Side-chain choices in a minibinder against fructan hydrolase

A helix-borne tryptophan marks one side of this site on a fructan hydrolase from Bacteroidales. Nearby, a target strand offers its backbone for pairing with an 87-residue minibinder. All structures and binding effects described here are computed, and none has been measured.

Target sequence: MSTTIKMWAVFDPEGQPVEWSLRPNEEWCIEDFIGQSSWGNYEKQGHTCRPVRVTIEELPQGEK

Starting binder: DSKPKPGGARFRLIAWAPNGDEKNAKEIDFTVDFDDNGTGIGTSEKSPKLILKFKFDDNTVTITWNANGVDAEETHPASVFPSLLAQ

Backbone model:
Amino acid sequence: MSTTIKMWAVFDPEGQPVEWSLRPNEEWCIEDFIGQSSWGNYEKQGHTCRPVRVTIEELPQGEK
Amino acid sequence: DSKPKPGGARFRLIAWAPNGDEKNAKEIDFTVDFDDNGTGIGTSEKSPKLILKFKFDDNTVTITWNANGVDAEETHPASVFPSLLAQ
């Protein structure tokens, strides 16, 4: 079984989510990703911060 | 109590890219070790900056995301993981 959580993630210029940027809201996602830099620099490179669906699913524990 | 048995469980985190295609999803497998208090700490060899925490308490589960040292949490009904609650 699984649950789905709404979060935000930074996507790199190739469209892949940067998994360590996952945060519950956009502001936190951006601020933690950029650290002491600025979002503008990352936007010029092609980064975006987008809402994502994060599914957490339990994996099978064997035949039981 | 509505909490998982102590011991190991495995979880898969899937973050979906904006187009929703599974090929563009980021999948991270976590091994979670539950203690006697319903607390589980999950780590991933492929993504060591991420820690996934579970806390089962009174029919709820609080899932904590620790990414790059920052915690964020949400609380859900424990029934979202019914196989963990089997006694």

The binder's first strand runs along target Arg53 to Leu59, while other parts of its fold meet the target's helical Glu19 and Trp20. Each candidate is compared with the parent, the best design so far.

The W16S/P18D candidate shows better predicted binding. In the first strand, Ser16 keeps the backbone hydrogen bond with target Arg53 but gives up tryptophan's packing there and its bond to Thr55. In the adjoining loop, Pro18 rests on target Phe11 and Arg50, whereas Asp18 packs against Pro51 and Val52, forms a salt bridge with Lys6 and bonds to the Pro51 backbone. Replacing proline, which lacks an amide hydrogen, may extend the pairing, though neither change is tested alone. Both are carried forward.

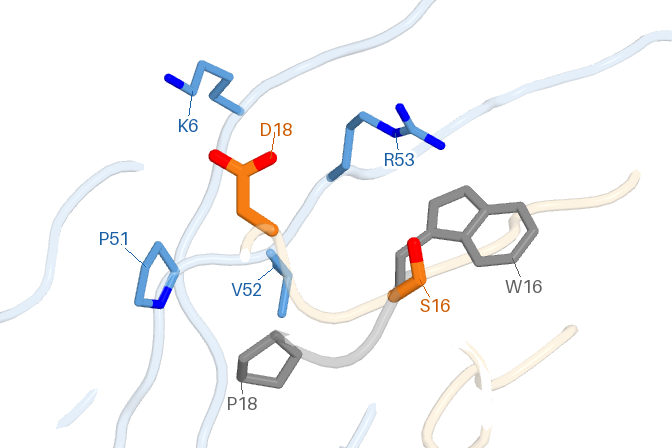
W16S/P18D, with old side chains in gray, new ones in orange, and target Lys6, Pro51, Val52 and Arg53 in blue. In every panel, a dashed line is a polar contact in that particular model; the text follows the consensus of the predictions, so the two can differ.

The prediction for I14F is reduced affinity. This first-strand position keeps its backbone bond with target Thr55, and the ring adds packing on Thr55 and Glu57. However, binder Arg12 leaves Glu57, and binder Lys26 loses its salt bridge to target Glu19. The added bulk may cost more elsewhere than it gains locally.

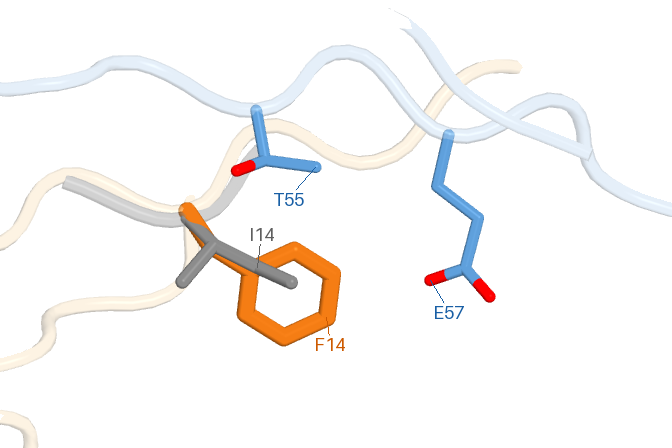
I14F beside target Thr55 and Glu57.

I28Y appears detrimental to binding in the model. On the second strand, tyrosine packs against target Glu19 as isoleucine does and adds a hydrogen bond to it. Binder Lys26 meanwhile loses its packing and salt bridge with that glutamate, suggesting that the hydroxyl displaces a more useful charged partner.

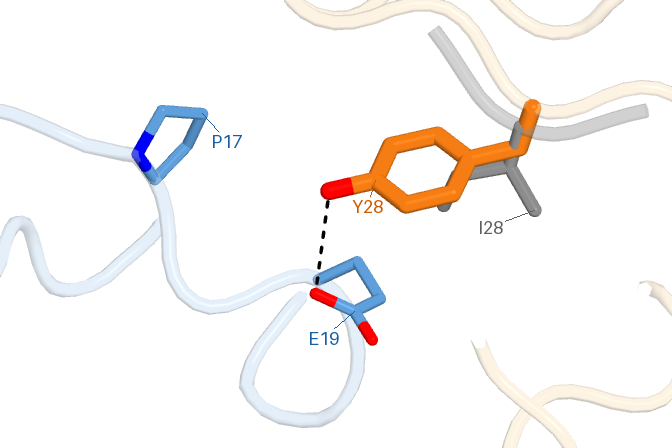
I28Y with target Pro17 and Glu19.

Predicted binding deteriorates after R12N/I63K. Asn12 retains the backbone bond with target Glu57 and the contact with Leu59, but lacks arginine's packing along Glu57. On the fifth strand, Lys63 still meets target Ile56, bringing a charge to a hydrophobic spot. Binder Lys26 again loses its salt bridge. Either change could be responsible.

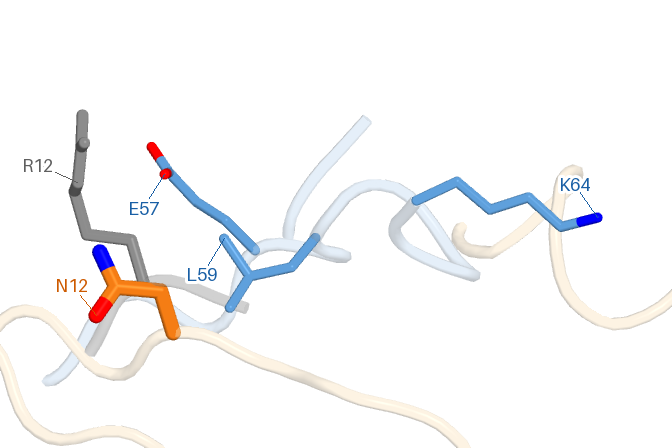
R12N near target Glu57, Leu59 and Lys64.

L13W, placed in the parent, shifts computed binding unfavorably. Leu13 lies against target Val54 and Ile56, and tryptophan reaches Met7 as well. Binder Leu52 and Leu50, though, lose touch with target Ile56 and Trp20, respectively. The large indole probably crowds a patch that leucine already fits.

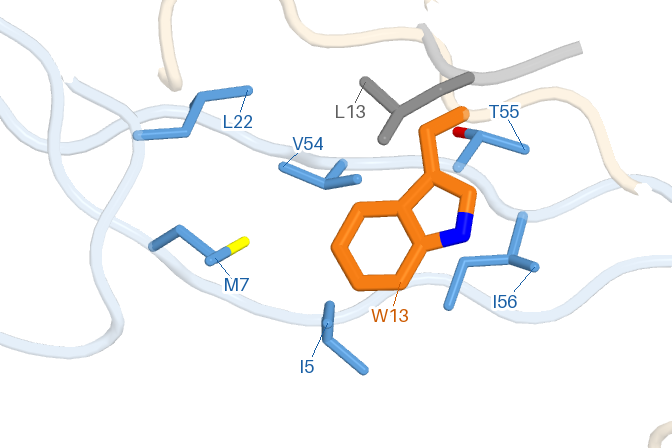
L13W among target Met7, Val54, Ile56 and their neighbors.

With I14V, expected affinity matches the parent's, and the change is not kept. The backbone bond with target Thr55 survives, although binder Arg12 comes off target Glu57. Both side chains are β-branched and favor strands, which may be why valine is tolerated where phenylalanine is not.

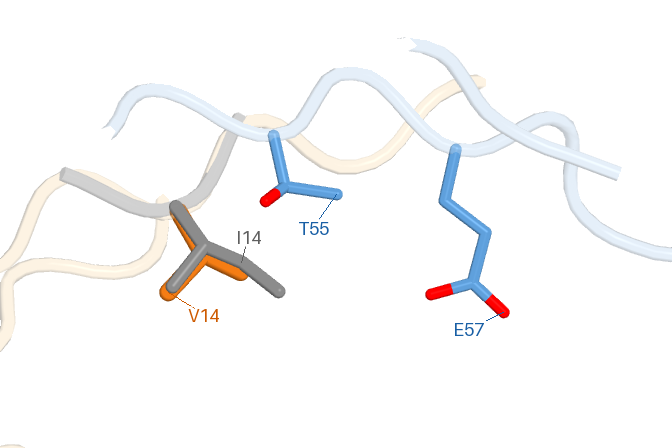
I14V beside target Thr55 and Glu57.

The F11Y candidate shows poorer predicted binding. The first-strand ring stays on target Glu58 and now touches Ile56, but binder Leu52 loses Ile56, and binder Trp65 loses its hold on target Leu22. A polar hydroxyl may be hard to accommodate beside this hydrophobic cluster.

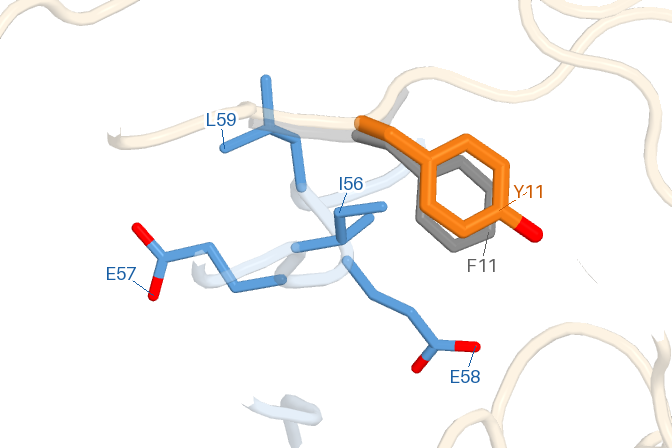
F11Y alongside target Ile56 through Leu59.

The prediction for W65I is enhanced affinity. On the fifth strand, Trp65 contacts target Met7 and Leu22 and hydrogen-bonds to the Leu22 backbone. Isoleucine trades all of this for packing against target Val54, while binder Lys49 and Asn68 settle onto target Trp20. A compact aliphatic side chain plausibly lets the surfaces seat better. This candidate becomes the parent.

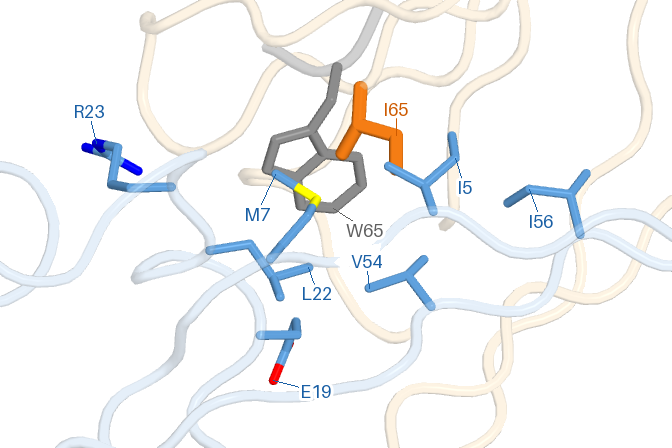
W65I amid target residues including Met7, Leu22 and Val54.

D29E appears inconsequential for modelled binding. Asp29, on the second strand, only grazes target Leu59, while the longer glutamate lies against it. Binder Arg12 gains a salt bridge with target Glu57 as binder Ser83 loses a hydrogen bond to Glu58, perhaps an even exchange. The parent stands.

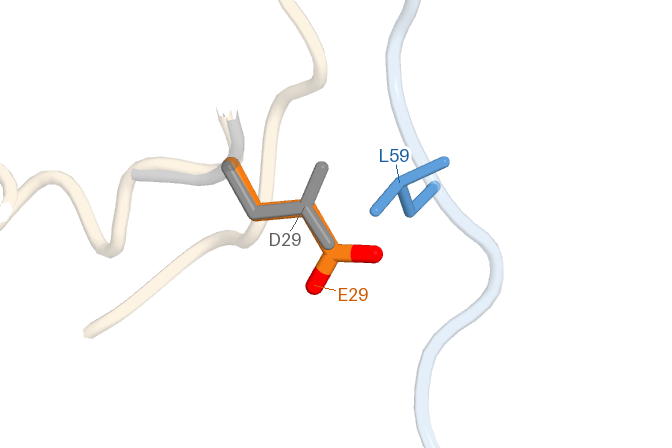
D29E next to target Leu59.

Predicted binding improves after A15I. Alanine in the first strand scarcely reaches target Pro17 and Arg53, whereas isoleucine nestles among Pro17, Glu19, Leu22 and Val52. It seems to fill a vacant, largely nonpolar space while suiting the strand. The change joins the parent.

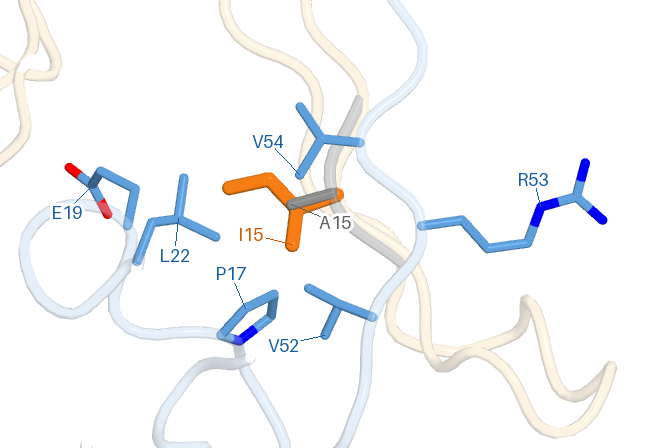
A15I with target Pro17, Glu19, Leu22 and Val52 through Val54.

R10H/I65L leaves computed binding where it was and is set aside. His10 preserves arginine's backbone bond and packing with target Leu59, so the long charged side chain looks dispensable. Leu65 merely brushes target Met7, Leu22 and Val54. This suggests that the gain from W65I owes more to shedding bulk than to the specific Val54 contact.

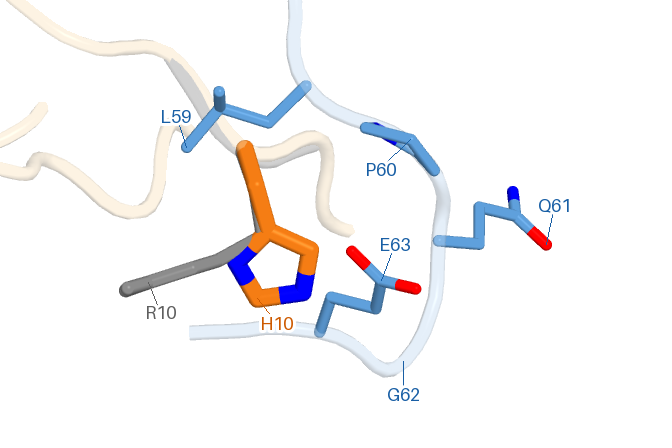
R10H beside target Leu59 through Glu63.

With K49V/A67M, expected affinity falls below the parent's. Loop residue 49 contacts target Trp20 as either lysine or valine. On the fifth strand, Met67 also stays on Trp20, but loses alanine's packing with target Leu22 and the hydrogen bond from its own backbone to Arg23. Methionine may prevent a close approach, although the two changes are not separated.

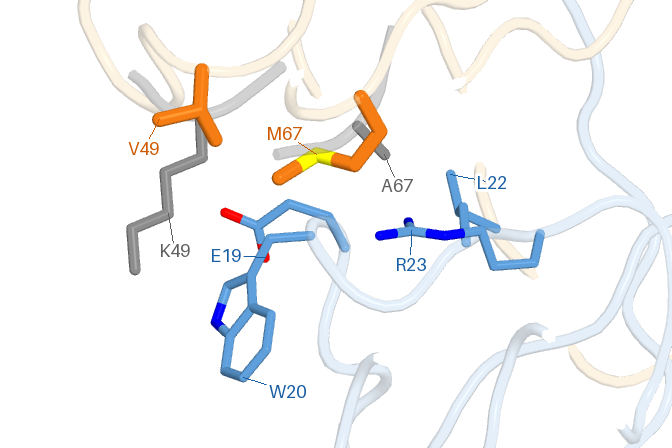
K49V/A67M near target Glu19, Trp20, Leu22 and Arg23.

The V70E candidate shows essentially unchanged predicted binding and is not adopted. Either side chain on the sixth strand rests against target Arg23. Glutamate also comes near target Asp32, so repulsion there may offset any attraction to the arginine.

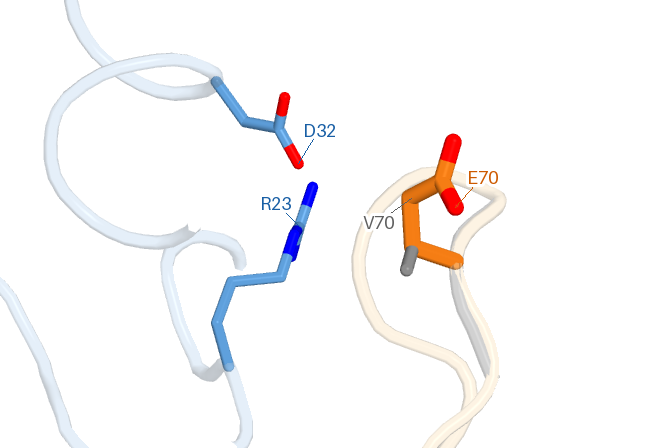
V70E with target Arg23 and Asp32.

The prediction for F11Y/R12F is reduced affinity. Tyr11 again adds target Ile56 to its Glu58 contact, and this time binder Ile63 loses Ile56. Phe12 keeps the backbone bond with target Glu57 but packs only against Leu59, and binder Asp18 loses its salt bridge. Since F11Y alone fares poorly in an earlier parent, R12F cannot be judged separately.

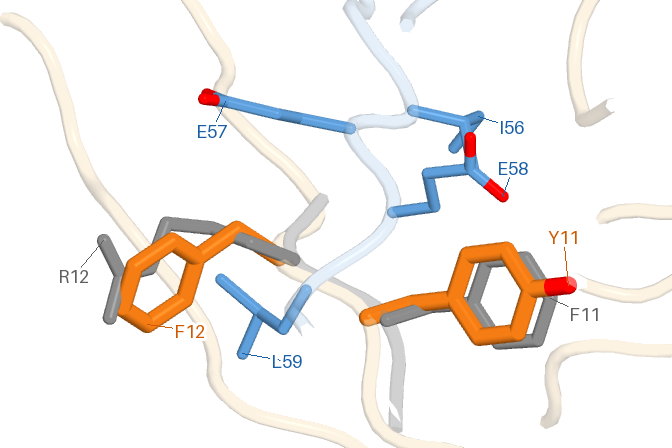
F11Y/R12F along target Ile56 through Leu59.

D18W appears to make little difference to modelled binding, so aspartate stays. Tryptophan replaces the salt bridge to target Lys6 with packing, keeps the backbone bond with Pro51 and adds one from its backbone to Arg53. That such different residues do equally well suggests the loop's backbone matters more than its charge.

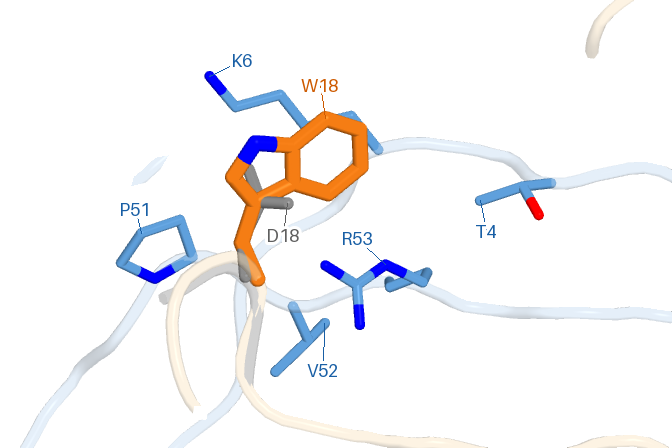
D18W near target Thr4, Lys6 and Pro51 through Arg53.

Predicted binding remains comparable after N68D, and the parent is retained. Asn68, in a loop, leans on target Trp20, while aspartate only skims Trp20 and Arg23. That contact seems to contribute little.

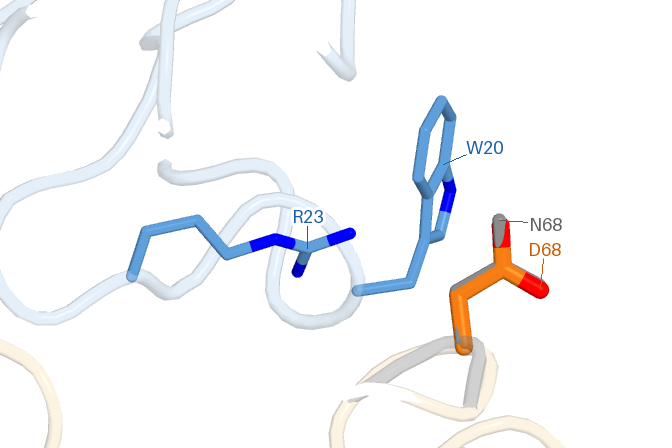
N68D beside target Trp20 and Arg23.

The best design overall carries A15I/W16S/P18D/W65I. It is predicted to bind far better than the start, with a confidently modelled interface.

Final binder: DSKPKPGGARFRLIISADNGDEKNAKEIDFTVDFDDNGTGIGTSEKSPKLILKFKFDDNTVTITINANGVDAEETHPASVFPSLLAQ

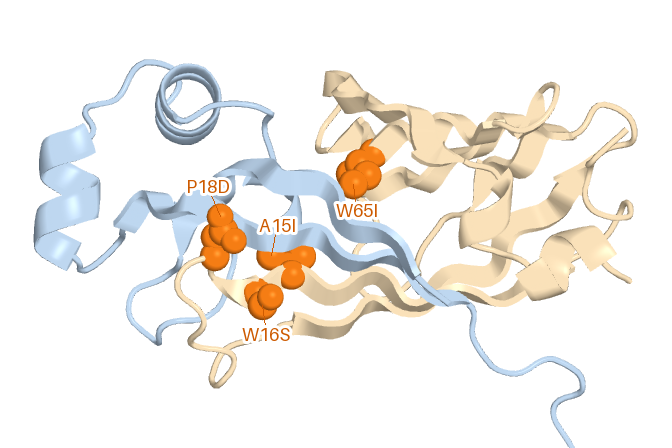
The final complex, with the target in pale blue, the binder in pale orange and the changed side chains as orange spheres.

The predictions favor a binder whose backbone at positions 10, 12, 14, 16 and 18 pairs with the target from Leu59 back to Pro51. Isoleucine or valine suits position 14, and serine at 16 works alongside aspartate or tryptophan at 18. Against the target's hydrophobic Leu22, Val52, Val54 and Ile56, they favor medium aliphatic side chains: leucine at 13, isoleucine at 15 and 63, and either at 65. Near the target helix, they favor keeping binder Ala67 small and Lys26 within reach of target Glu19. They argue against large aromatics at 13, 14 and 65 and tyrosine at 11 or 28. Less certainly, because these changes are tested only in pairs, they also discourage lysine at 63, methionine at 67 and replacing Arg12.